Fitting a minibinder to a STAS/SEC14 domain

A leucine near the start of a helix stood out from its serine, arginine and threonine neighbours on the target, a STAS/SEC14 domain-containing protein from Hymenobacter. An 87-residue minibinder was modelled against this site. All structures and binding outcomes here came from computation, and none was measured.

Target sequence: MSSAPEVVSYENEAGSLYSLPAGYLHLVWQTGPPRPEKAMREVFEQALQLLQQTGYPRLLTDHRQLTTYGDDVVGWLLADWLPRVVPTRLLQRVALMGSSRLTVRLQADYLFREAGARYGLQSRCFGTGNMPEALTWLLSPP

Starting binder: SRIEVYATTLANLNRLIEEYGAEHAFGKLVKLTNDEVIFIDDDGKRRRVIIDEKILSKLDIEEYKEGMNVAVLYGKENELYFLAILQ

The predicted pose of the binder on its target:
Amino acid sequence: MSSAPEVVSYENEAGSLYSLPAGYLHLVWQTGPPRPEKAMREVFEQALQLLQQTGYPRLLTDHRQLTTYGDDVVGWLLADWLPRVVPTRLLQRVALMGSSRLTVRLQADYLFREAGARYGLQSRCFGTGNMPEALTWLLSPP
Amino acid sequence: SRIEVYATTLANLNRLIEEYGAEHAFGKLVKLTNDEVIFIDDDGKRRRVIIDEKILSKLDIEEYKEGMNVAVLYGKENELYFLAILQ
């Protein structure tokens, strides 16, 4: 498996964001600084702009190198970021590559369950080695 | 708040891992009974984890169905510490 986008749209110490011609965004999180919350929020703000610019409503988010989500980021996503992208139909589907860290896996599961319950976001988590399955699902018809 | 309850749960799980050496795996559920959890982990291995009376009283077995994605935390004697359904 590879994250082989041609040109990065945005990158900082928390992660990298790409737009792919197949019609989706690809967000790759890295093992970040000790307090990554500001950098992570910036990636999400750039992702919002890219959703608007491309009109691609599908996001692949890769948690395999993510060491912490941070409770402040989860709260902010649920209260601020998700309400700006999901009810507006800018973001309609998220596939996530799951972390091998139990706590990160549970943080993501909580976040995306709440996003579904509150805003109707469609999401699904895939195991570390299942990138082809994730992309097949992400790009499948509505 | 729900996020505070969730954060407390994560802190407890981290303690089990760091202080008691608990291990974890992810996979697809094959069977959940009063006595055991059987699942296929992400490496394709069939795994069995034992349920004792203490943890059994905290499980809603009817909530779990074959094929669901699960997270499993267990001890060195394959005793279940925590089980959750993942999306």

That leucine, target L102, met binder I17, H24, F26 and L73. Further along, target L106 met binder Y6, L10 and F82, while the binder's tail reached target D109 and R113. A script made each mutant from the template, meaning the best design so far.

I3P, in the binder's first helix, was predicted to be a wash against the template. Proline only grazed target Y110, where isoleucine had packed, and binder Q87 lost its hydrogen bonds to target S123. These contacts seemed dispensable, but the change was not kept.

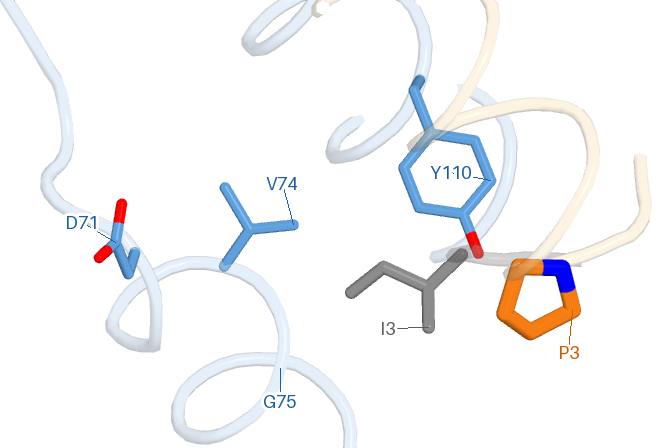
I3P near target V74 and Y110, with the old side chain gray, the new one orange and target residues blue. In every panel, a dashed line is a polar contact in that particular model; the text goes by what most predictions agree on, which may be fewer bonds.

The mutant L10I, F26Y, A71K was expected to associate far less readily than the template. Binder L10 had covered target T103, L106 and Q107, F26 had covered S100, L102 and R105, and A71 had brushed L102. No reliable complex emerged, leaving the cause unresolved.

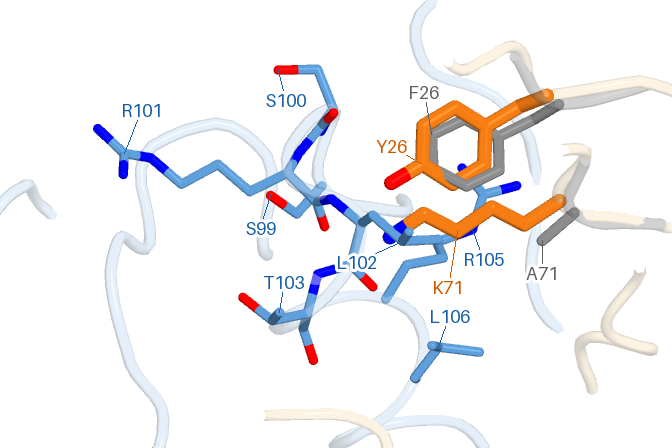
F26Y and A71K laid onto the earlier pose, near target L102 and R105.

Modelling D60P, N69D and K76P suggested poorer binding. None of these loop and strand positions held a steady target contact before or after. Binder Q87 lost its bond to the target S123 backbone, but I3P had tolerated that, so contacts did not explain the decline.

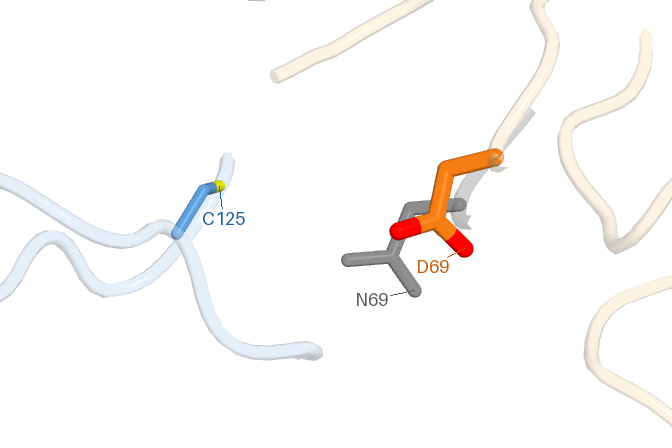
N69D with target C125.

With L10Q, I17L and I85L, the binder was predicted to underperform the template. Polar Q10 kept target T103 but released L106 and Q107, L17 still met L102, and L85 lost the backbone hydrogen bond to R113. Binder Y6 also lost its bond to target Q107. Reduced nonpolar cover may have contributed.

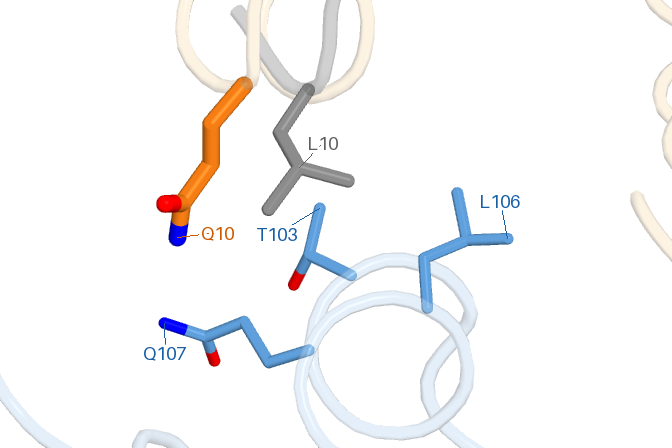
L10Q beside target T103, L106 and Q107.

For Y6M, A7L and L13E, all in the first helix, computed binding deteriorated. Tyrosine had lain against target L106, Q107 and Y110, whereas neither M6 nor E13 found a steady partner. Binder L7 reached target L106 and binder D42 paired with target R105, but the R2 salt bridge to target E114 disappeared, suggesting a shifted fit.

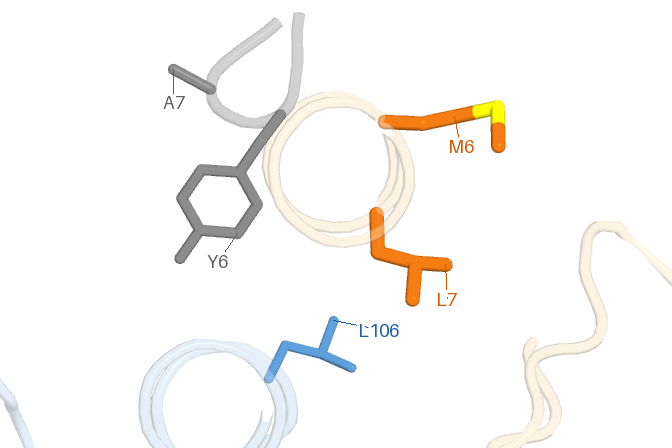
Y6M and A7L near target L106, with the old binder laid onto the new pose.

The predicted outcome for H24V, in the first strand, was a loss. Valine still touched target L102, but its side chain could not replace histidine's hydrogen bond to the S100 backbone. That bond may have helped seat the sheet, since binder F82 also left target L106.

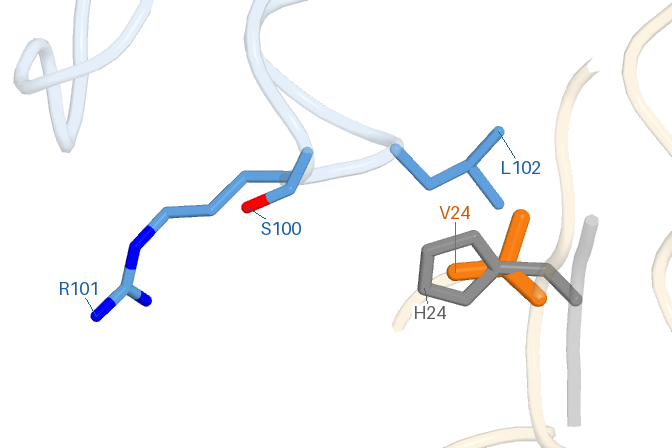
H24V beside target S100, R101 and L102.

The mutant R2N, Y6W, L13I, Q87H was expected to associate more readily, and it became the template. N2 traded the salt bridge with target E114 for contact with Y110, and W6 kept L106 and Y110 but released Q107. I13 settled against target L102 and T103, where leucine had made little contact, while H87 exchanged bonds to target S123 for one to R113. No single change could be credited.

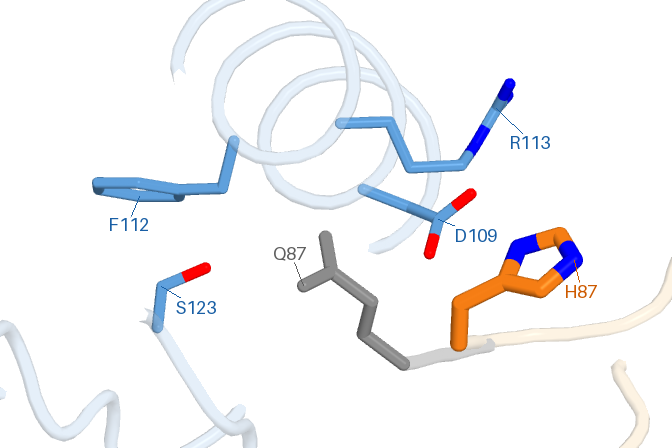
Q87H among target D109, R113 and S123.

Calculations on F26V pointed to weaker binding. The first-strand phenylalanine had spanned target S100, L102 and R105, but valine reached only R105. Binder I13 also lost target L102, and H24 its bond to S100, so the large ring probably supported this whole corner.

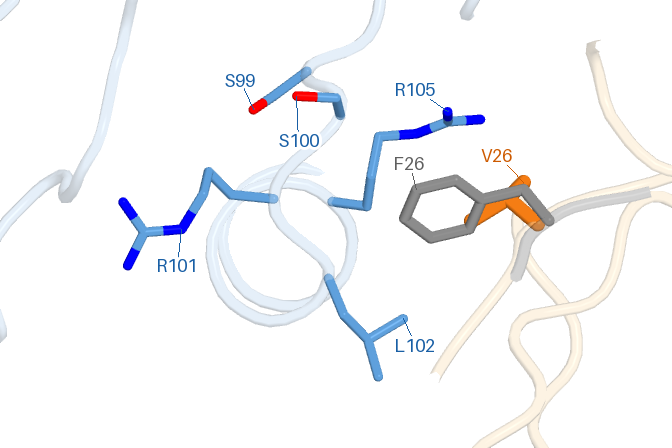
F26V beside target S100, L102 and R105.

Carrying W6F, L10Y, L73E and H87K, the binder was predicted to fall far behind the template. F6 and K87 remained well engaged, but Y10 lost target L106 and Q107, and E73 set a carboxylate against target L102. Lost packing and a charge beside leucine were both plausible costs.

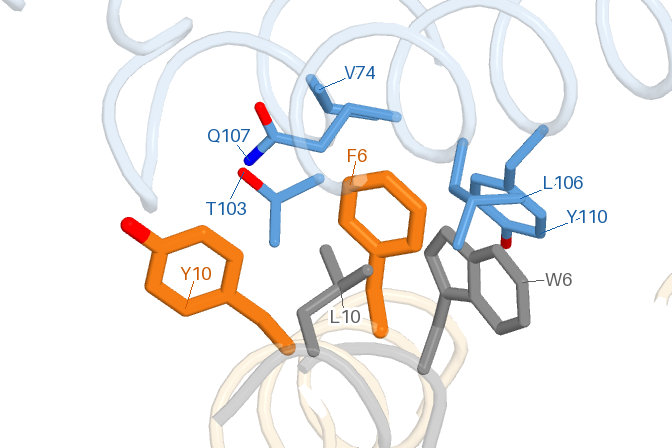
L10Y and W6F near target T103, L106, Q107 and Y110.

For N14H, H24A, F26E and H87K, modelled binding deteriorated sharply, and the binder could not be placed with confidence. The rings at 24 and 26 had enclosed target S100 and L102. A methyl group and an acid were probably poor substitutes, although neither was tested alone.

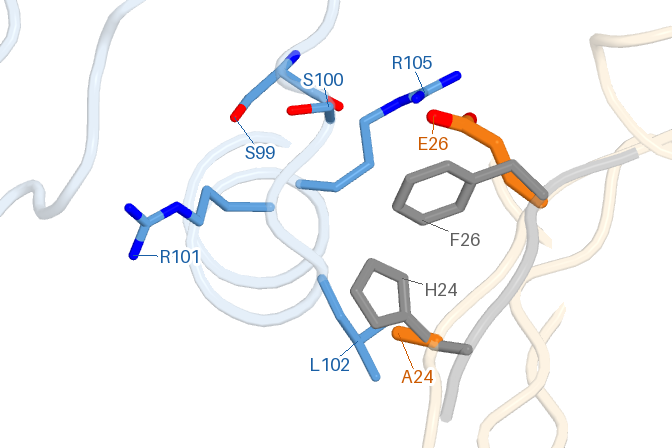
F26E and H24A laid onto the earlier pose, near target S100, L102 and R105.

H87Q, at the binder's terminus, came out even in predicted binding and was not adopted. Glutamine lost the hydrogen bond to target R113 but still rested against it, and the backbone bond to target D109 survived. The side chain's own bond apparently mattered little.

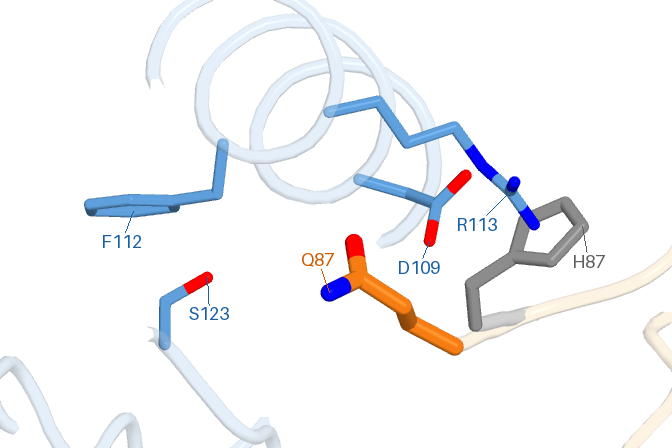
H87Q near target D109 and R113.

The F82K mutant was expected to associate far less readily than the template. Phenylalanine in the fifth strand had pressed against target L106, whereas lysine made no lasting contact. A charged side chain evidently suited this nonpolar spot poorly.

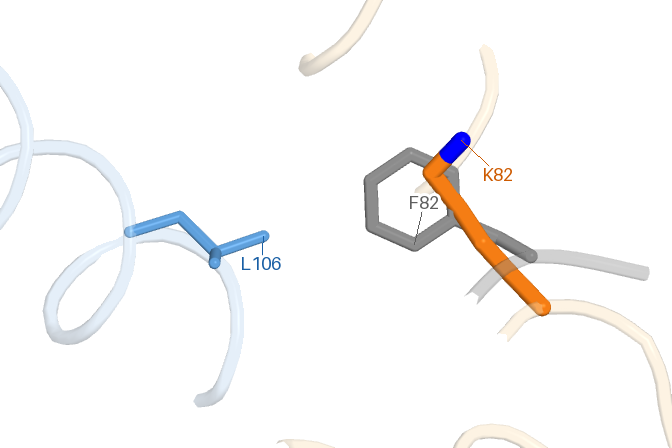
F82K near target L106.

Modelling F82D suggested much poorer binding. With a short acid replacing the ring that had met target L106, no dependable arrangement was found. Since both charges fared badly, the position probably needed hydrophobic bulk.

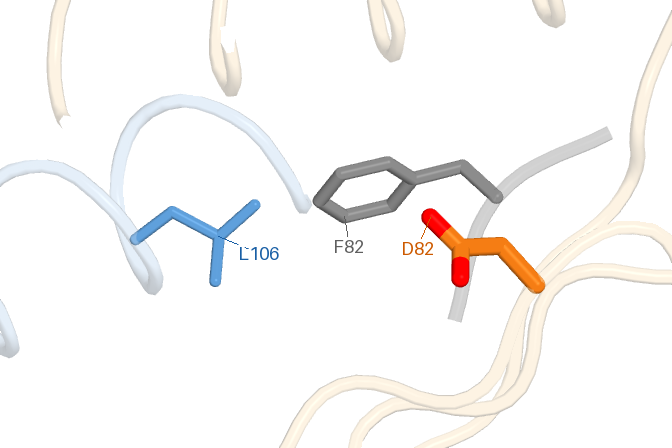
F82D with target L106.

With N2R, the binder was predicted to track the template closely, and the template stayed. Arginine retained contact with target Y110 and restored the salt bridge to E114. Exposed ion pairs often add little, because water already solvates both partners well.

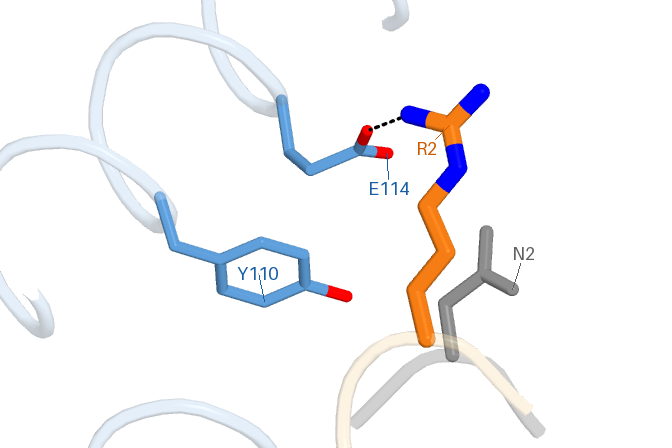
N2R beside target Y110 and E114.

For N2R, H24Y and H87Q together, computed binding improved, and all were carried forward. Y24 kept the bond to the target S100 backbone and the contact with L102, while extending to R101. R2 paired with target E114, Q87 bonded to target S123, and binder I85 regained its backbone bond to target R113. N2R and H87Q had each been neutral, which pointed toward tyrosine, though a combined effect remained possible.

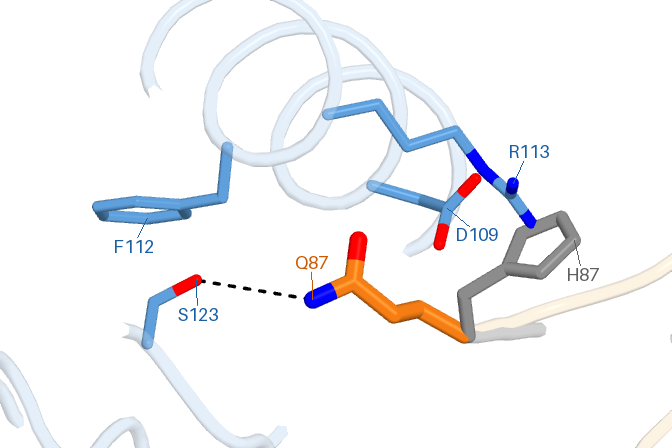
H87Q among target D109, R113 and S123.

The predicted outcome for W6L was a gain, making this mutant the template. Tryptophan had touched target L106 and Y110, while leucine lay against Q107 and Y110. Binder Y24 also closed onto target S100, so the smaller side chain may have allowed snugger seating.

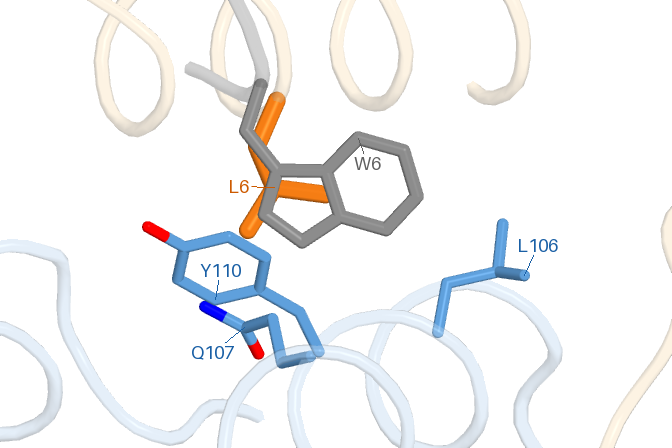
W6L beside target L106, Q107 and Y110.

The mutant R2K, F26L, A84V was expected to associate far less readily. K2 preserved arginine's contacts, and V84, like alanine, only skimmed target L106. L26 lost target S100 and L102, while the first helix loosened from target V74 and Q107. The resemblance to F26V made the missing ring the likeliest cause.

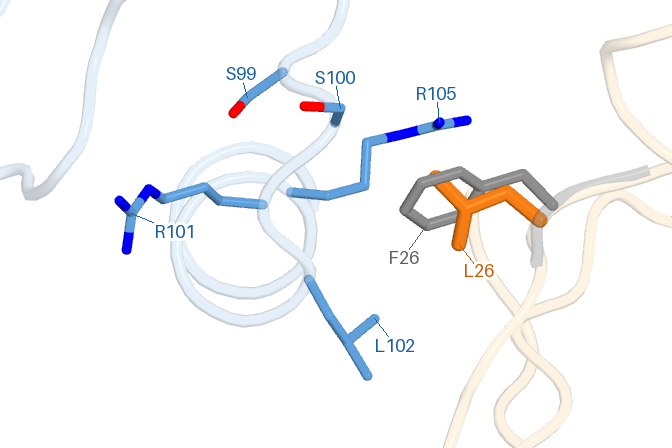
F26L beside target S100, L102 and R105.

Calculations on R2F indicated poorer binding. Phenylalanine kept target Y110 but could not pair with E114. Asparagine had managed without that bridge, so the cost may instead have come from the ring disturbing the fit, as binder I3 left target V74 and Y24 eased away from target S100.

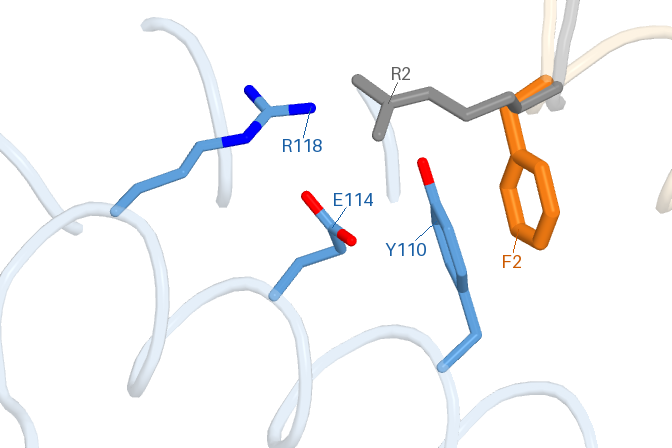
R2F near target Y110, E114 and R118.

The best design overall was the W6L mutant, which differed from the start by Y6L, L13I and H24Y. It was predicted to bind far better than the starting binder, with a confidently modelled interface.

Final binder: SRIEVLATTLANINRLIEEYGAEYAFGKLVKLTNDEVIFIDDDGKRRRVIIDEKILSKLDIEEYKEGMNVAVLYGKENELYFLAILQ

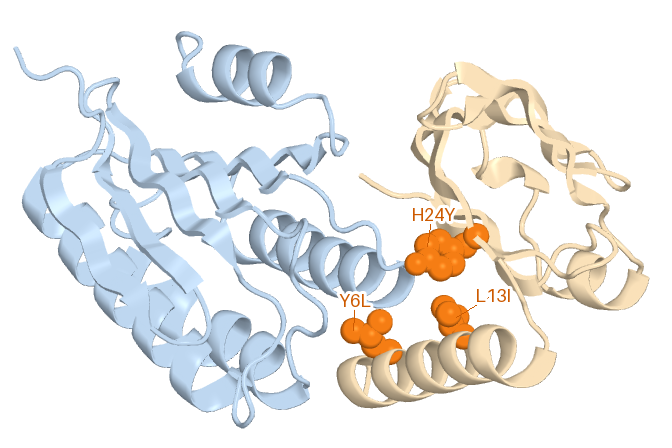
The final complex, with the target pale blue, the binder pale orange and the side chains of Y6L, L13I and H24Y as orange spheres.

The predictions favored a nonpolar cover over target L102 and L106, supplied by binder L10, I13, F26, L73 and F82. The clearest evidence supported phenylalanine at 26 and 82, and leucine over tryptophan at 6. Position 24 did best with a ring able to hydrogen-bond to the target S100 backbone. The edges accepted polar alternatives, namely arginine or asparagine at 2 and glutamine or histidine at 87, with the tail's backbone holding target D109. The predictions disfavored charge at 82, smaller aliphatic side chains at 24 or 26, and phenylalanine at 2. Less certainly, because those changes came in groups, they also argued against replacing L10 or placing acids beside the target's leucines.